# Side-chain replacements in a minibinder against a DUF427 protein

The target is a DUF427 domain-containing protein from the fungal group leotiomyceta. Its binding site combines an aromatic patch, neighboring charged loops and the N-terminal segment.

Target sequence: MQKITGMFHHHHDKDKSGSSHHATASINGTNIADANSYEFVEGTIYFPLSSLKDAESLLVPSNKQYTCPWKGESQYYDLQVGGQTYKDAAWAYPTPLAKAAHIKDHIAFDRSIVKTEKH

Starting 92-residue minibinder: SEREMEREFRRIARLFQRGRLTEEQLKRRFRRLFERIFENYSEEEVIRIFRRLAELAGNSPVIIDIFYYYFFEDDEELLEVVREFRRLKRRQ

The two are predicted to dock like this:
Amino acid sequence: MQKITGMFHHHHDKDKSGSSHHATASINGTNIADANSYEFVEGTIYFPLSSLKDAESLLVPSNKQYTCPWKGESQYYDLQVGGQTYKDAAWAYPTPLAKAAHIKDHIAFDRSIVKTEKH
Amino acid sequence: SEREMEREFRRIARLFQRGRLTEEQLKRRFRRLFERIFENYSEEEVIRIFRRLAELAGNSPVIIDIFYYYFFEDDEELLEVVREFRRLKRRQ
């Protein structure tokens, strides 16, 4: 049962990462990120924080808590766009564990709320 | 049926996203669902079901991590998990 109960948490190293491709994120037709590089981890695009449009008004830290076994402690954000607030719609790992160092200073979005595209 | 497994996965994920489950309850419910899949389906069917569950896997870092915790990204790794589960269950 060890494989069912948690022994597999280190196998994420098979994810593609470090690809130098163009990616965008939008919500309700408003572009919120436009990146010339990103990380792709566990089926998810991680955008550099520097690629966010107007990050100070976009991101509101949230109190939701989750600690990933191999990425470390997450920081959730609400997204504020066009006068709307989208609760817990983004997350980051600001102090990632060693195996996740490549997603430091990156952010991922809830794909049920945010449209993300690789170009 | 395979559709019933997909529906149960979605239901559990939705309960968690709406705050109706703790993280520990989520893990326990997913574990029970996955074990039912391992017990009741052929290896070919398990691969098909889990590929579908990967497509449905969450818009939440918690669900993504729990999902990948139970299997690897390719079919061979998934089958290794299934075979070990079945081997250990037979010894019980």

All structures and binding outcomes described here are computational predictions, not measurements. Each variant is built on and compared with the reference, the best design up to that point.

## 1. E35D and I64E

Following E35D and I64E, predicted binding is greatly reduced. In the reference, E35 in helix 2 grazes target I4, and I64 in helix 4 rests against target E42. The variant cannot be placed reliably. A carboxylate at position 64 could repel target E42, although neither replacement is tested alone.

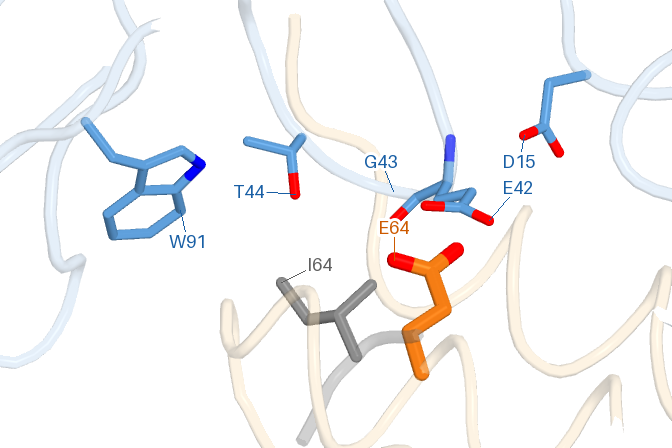
I64E overlaid on the reference pose near target E42, T44 and W91, with the old side chain gray, the new one orange and target residues blue. Dashes in these pictures mark polar contacts in a single prediction; some don't hold up in repeat predictions, and the text doesn't count them.

## 2. P61Y and Y70V

With P61Y and Y70V, the modelled complex is much less stable. In helix 4, P61 nestles against target Y66, Y76 and W91, while Y70 brushes target F8. No dependable pose remains. Tyrosine may be too large for the aromatic patch that accommodates proline, but Y70V could also contribute.

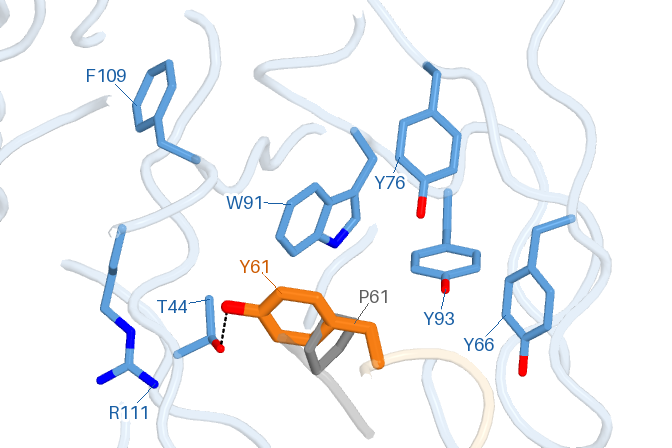
P61Y with target Y66, Y76, W91 and neighbors.

## 3. A57G and P61L

Once A57G and P61L are made, the binder is expected to grip far more loosely than the reference. A57 has no persistent target contact, P61 meets the aromatic patch, and the variant's placement is uncertain. Glycine may weaken helix 3, leucine may fit the patch poorly, or both.

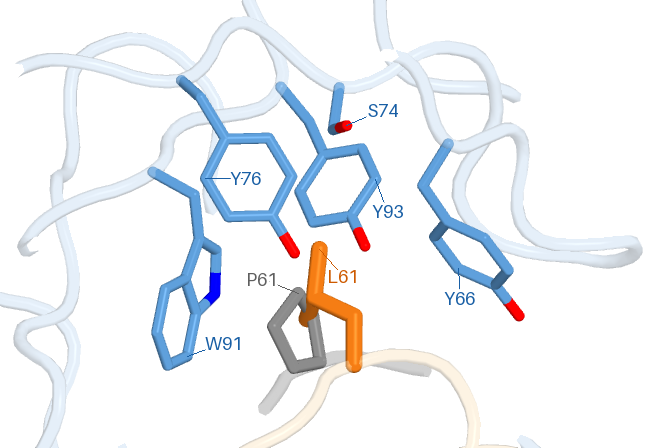
P61L with target Y66, Y76 and W91.

## 4. R31D and Y68R

The pair R31D and Y68R is a predicted regression from the reference. R31 in helix 2 originally lies against target T5, and Y68 in helix 4 against target E42. Although arginine could in principle pair with that glutamate, no reliable pose emerges. Either replacement may be responsible.

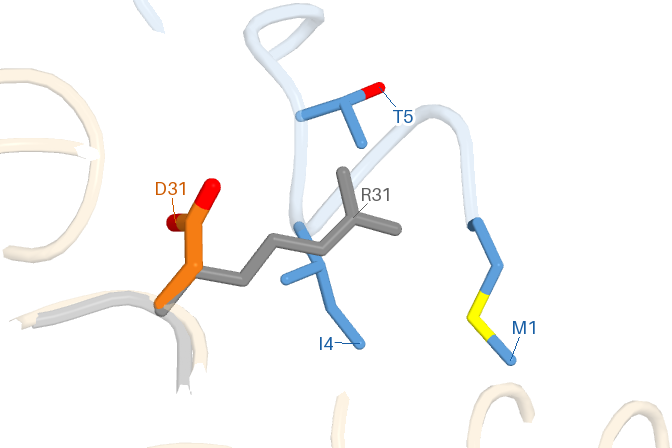
R31D overlaid on the reference pose, with target M1, I4 and T5.

## 5. Y69M

After Y69M, the binder is predicted to bind about as before. This helix 4 position exchanges contact with target H9 for target P69 and W70, and the pose shifts. The flexible methionine's new packing may offset what is lost. The replacement is not retained.

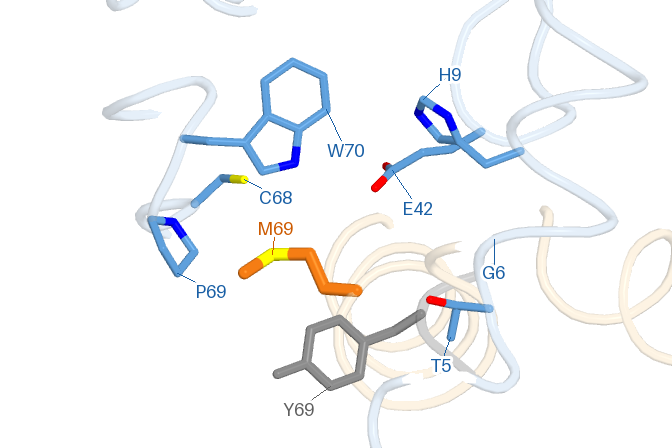
Y69M with target H9, P69 and W70.

## 6. Y70W

Following Y70W, computed binding is sharply reduced. Y70 makes only marginal contact with target F8, yet the tryptophan variant has no well-defined pose. The larger ring may be hard to accommodate, or the tyrosine hydroxyl may matter; the contacts do not distinguish these possibilities.

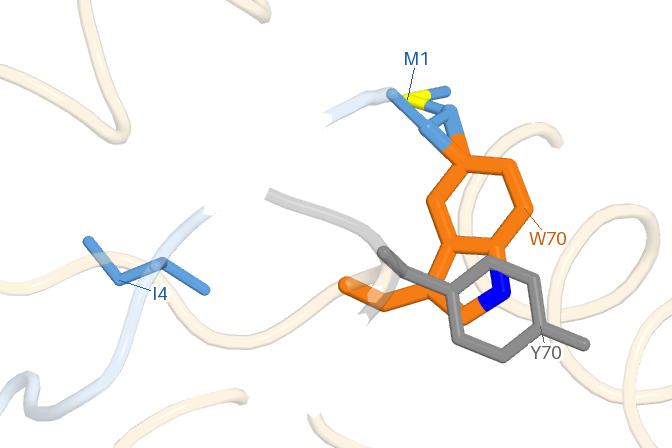
Y70W with target M1 and I4.

## 7. P61N and Y68R

With P61N and Y68R, the predicted complex is far less stable. The binder gives up the rings that meet the aromatic patch and target E42, and its position becomes uncertain. Polar asparagine is plausibly a poor substitute for proline here, though its effect is not isolated.

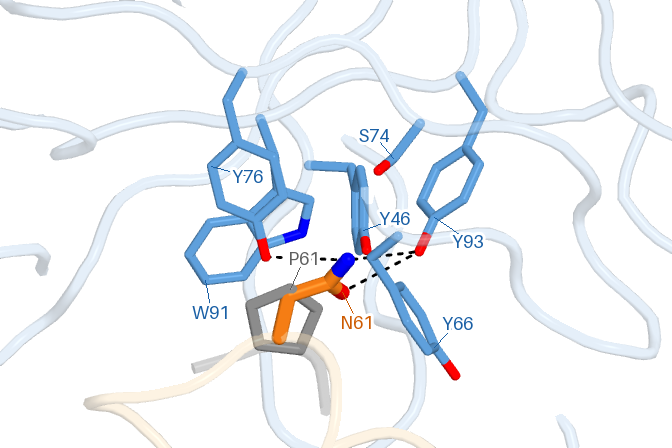
P61N with target Y66, Y76, W91 and Y93.

## 8. V62A

Once V62A is made, the modelled grip is looser than that of the reference. V62 in helix 4 presses against target Y66, whereas the variant lacks a trustworthy pose. Alanine is probably too short to preserve this hydrophobic contact.

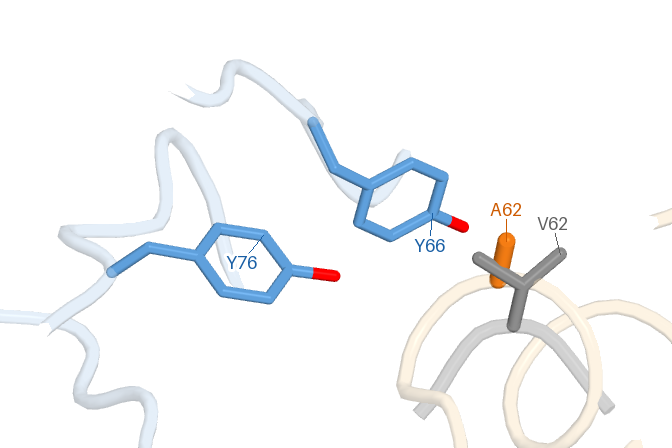
V62A with target Y66 and Y76.

## 9. F72L

F72L is computed to be a large regression. Binder loop residue F72 has no lasting target contact, and the variant cannot be positioned with confidence. The contacts do not explain the loss.

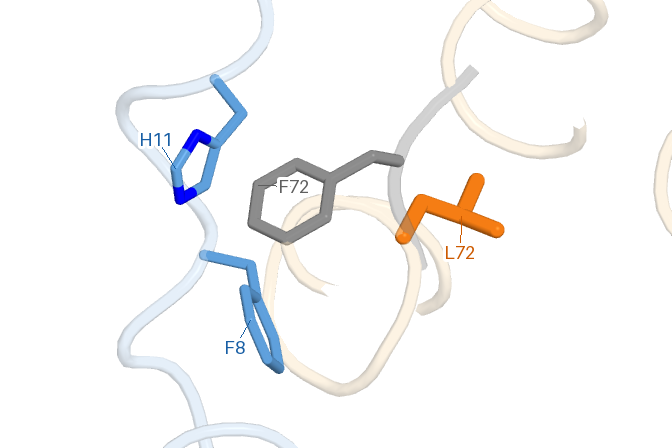
F72L overlaid on the reference pose, with target F8 and H11.

## 10. N59A

After N59A, the binder is predicted to bind much more tightly. At the end of helix 3, both side chains only skim target W91, D110, R111 and S112, so no new contact accounts for the gain. Alanine may stabilize the helix or avoid the cost of stripping water from an amide. This variant becomes the reference.

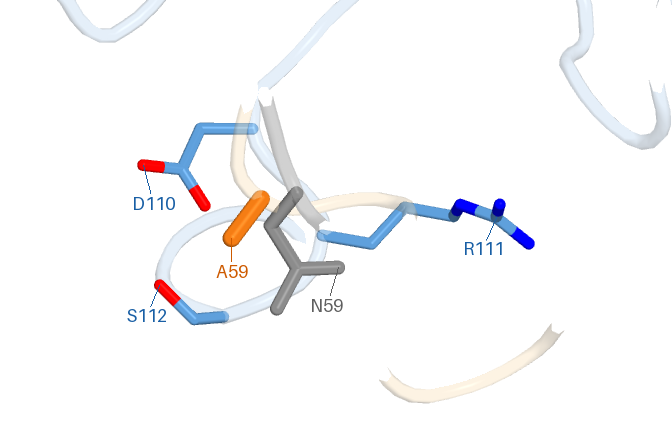
N59A with target D110, R111 and S112.

## 11. Q17H and Y68M

Following Q17H and Y68M, predicted binding is strongly reduced. Q17 in helix 1 lightly touches target D110, and Y68 leans on target E42; the variant has no reliable placement. Together with the Y68R variants, this suggests a role for the tyrosine, but position 68 never changes alone.

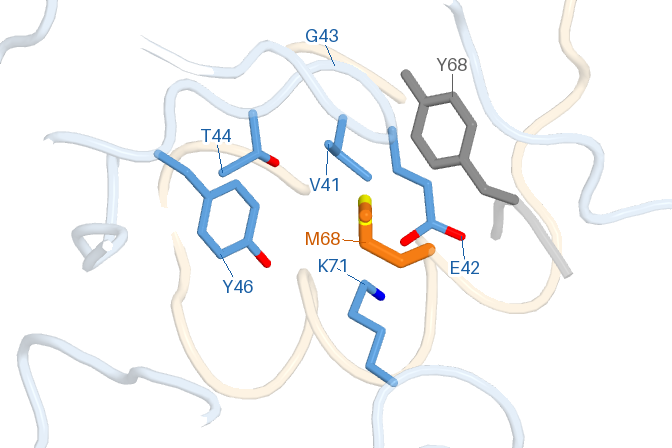
Y68M overlaid on the reference pose, with target E42, T44 and K71.

## 12. E73M

With E73M, the modelled complex is about equally stable. This binder loop position trades a glancing contact with target E42 for one with target H12. Neither appears to contribute much, and the reference keeps E73.

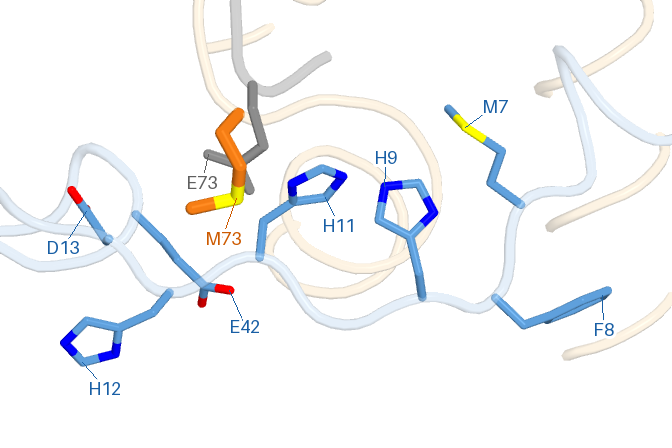
E73M with target F8, H12 and E42.

## 13. F72G

Once F72G is made, the binder is expected to grip more tightly than the reference. Neither residue contacts the target consistently. Glycine may allow a loop conformation that phenylalanine and leucine disfavor, although leucine was assessed in an earlier background. F72G is carried forward with N59A.

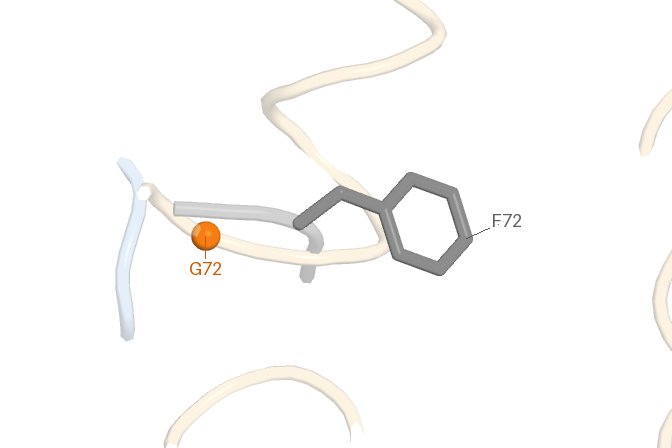
F72G, with no target residue near enough to be drawn.

## 14. Q17K and R31E

The pair Q17K and R31E is a predicted improvement on the reference. Q17, which in this reference only grazes target K64, gives way to a lysine that forms a salt bridge with target D110 and a hydrogen bond with target S112. Position 31 keeps a light contact with target M1 and adds one with target T5. The lysine's polar bonds offer a plausible explanation, but the effects are not separated. Both replacements are retained.

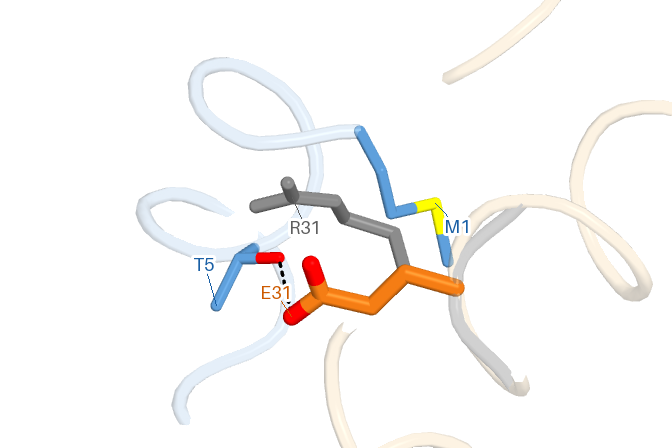
R31E with target M1 and T5, the previous binder overlaid on the new pose.

## 15. V62L

After V62L, the binder is predicted to bind much more loosely. Leucine still meets target Y66, but binder L88 loses its contact with target M7. Since alanine also fares worse, the position seems to need valine's size and shape: a longer side chain may disturb packing elsewhere.

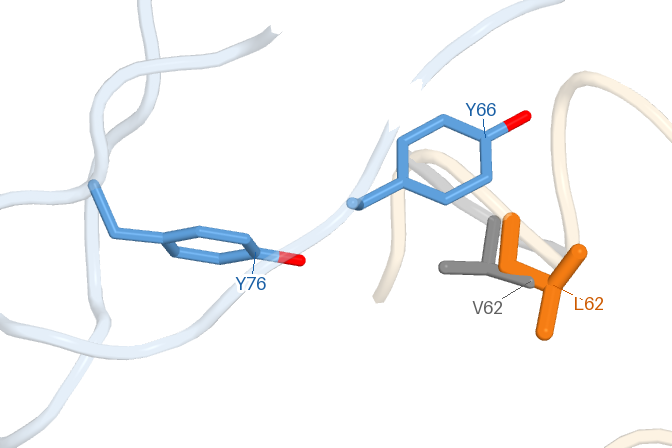
V62L with target Y66 and Y76.

## 16. S60M

Following S60M, computed binding is greatly reduced. S60, in the loop before helix 4, just reaches target W91, and the variant has no convincing pose. Methionine may crowd this junction or remove serine's ability to cap the start of the helix.

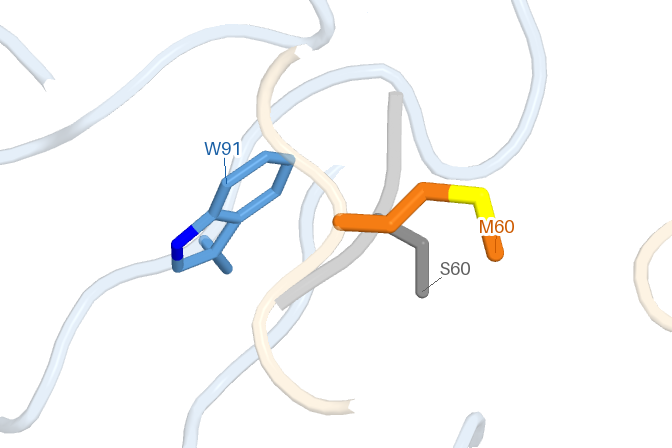
S60M overlaid on the reference pose, with target W91.

## 17. P61S and Y70W

With P61S and Y70W, the predicted complex is much less stable. S61 hydrogen-bonds to target Y76 and still contacts target W91, but lacks proline's packing against target Y66 and Y76. Y70 in this reference sits against target T5 and F8, whereas binder W70 only brushes target M7 and F8. The pose shifts, and binder E84 and L88 lose contact with target M7. The new hydrogen bonds apparently cannot repay the lost packing, though Y70W, unfavorable alone earlier, might explain the result by itself.

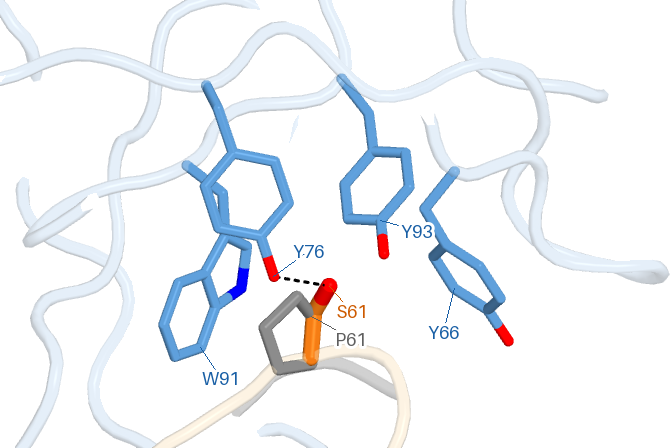
P61S with target Y66, Y76, W91 and Y93.

## 18. F71T and E80L

Once F71T and E80L are made, the modelled grip is tighter than that of the reference. Position 71 in helix 4 loses its faint contact with target F8, while position 80 in helix 5, previously without a steady contact, now packs against that ring. Leucine suits an aromatic partner and may outweigh two apparent costs: binder E73 approaches the like-charged target E42, and binder L88 leaves target M7. Neither replacement can be credited alone, and both are kept.

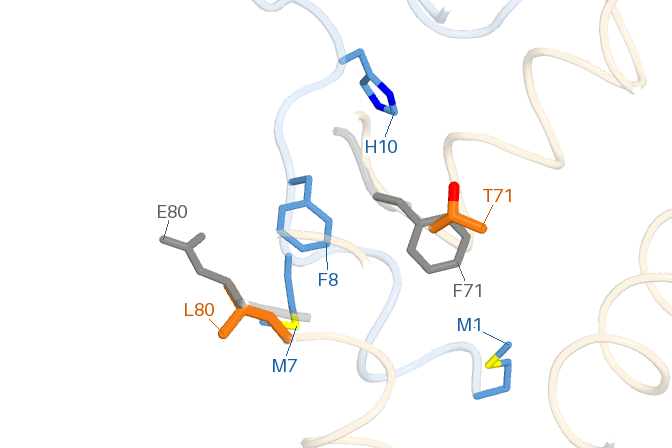
F71T and E80L with target M1, M7, F8 and H10.

## Final design and target preferences

The best design carries Q17K, R31E, N59A, F71T, F72G and E80L. It is predicted to bind far better than the start, with a confidently modelled interface.

Final sequence: SEREMEREFRRIARLFKRGRLTEEQLKRRFERLFERIFENYSEEEVIRIFRRLAELAGASPVIIDIFYYYTGEDDEELLLVVREFRRLKRRQ

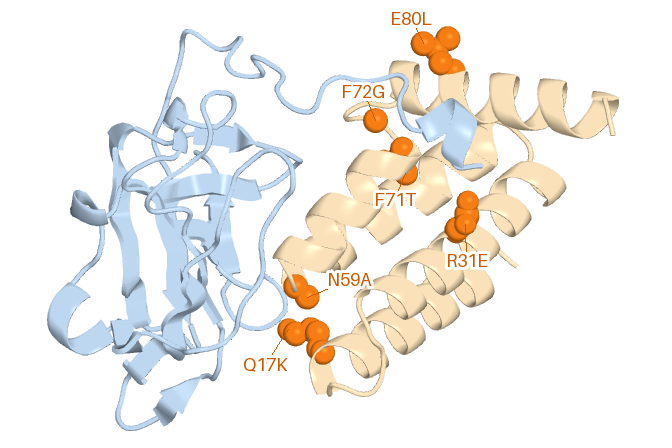
The final complex, with the target pale blue, the binder pale orange and side chains that differ from the start as orange spheres.

The predictions favor an interface centered on binder helix 4. Compact P61 fits against target Y66, Y76 and W91, V62 adjoins target Y66, and hydrophobic I64 and aromatic Y68 cover target E42. Binder D65, never varied, hydrogen-bonds to target Y66 and forms a salt bridge with target K71. Toward the target's N-terminus, binder Y70 meets target M1 and T5, while aliphatic L80 and V81 engage target F8.

Around this core, the predictions favor small binder residues at 59 and 60, glycine at 72 and, on evidence from a paired replacement, lysine at 17 facing target D110. They disfavor alanine or leucine at 62, methionine at 60, tryptophan at 70 and leucine at 72. Replacing P61 or Y68, or placing an acid at 64, also appears best avoided, although each is tested only alongside another change.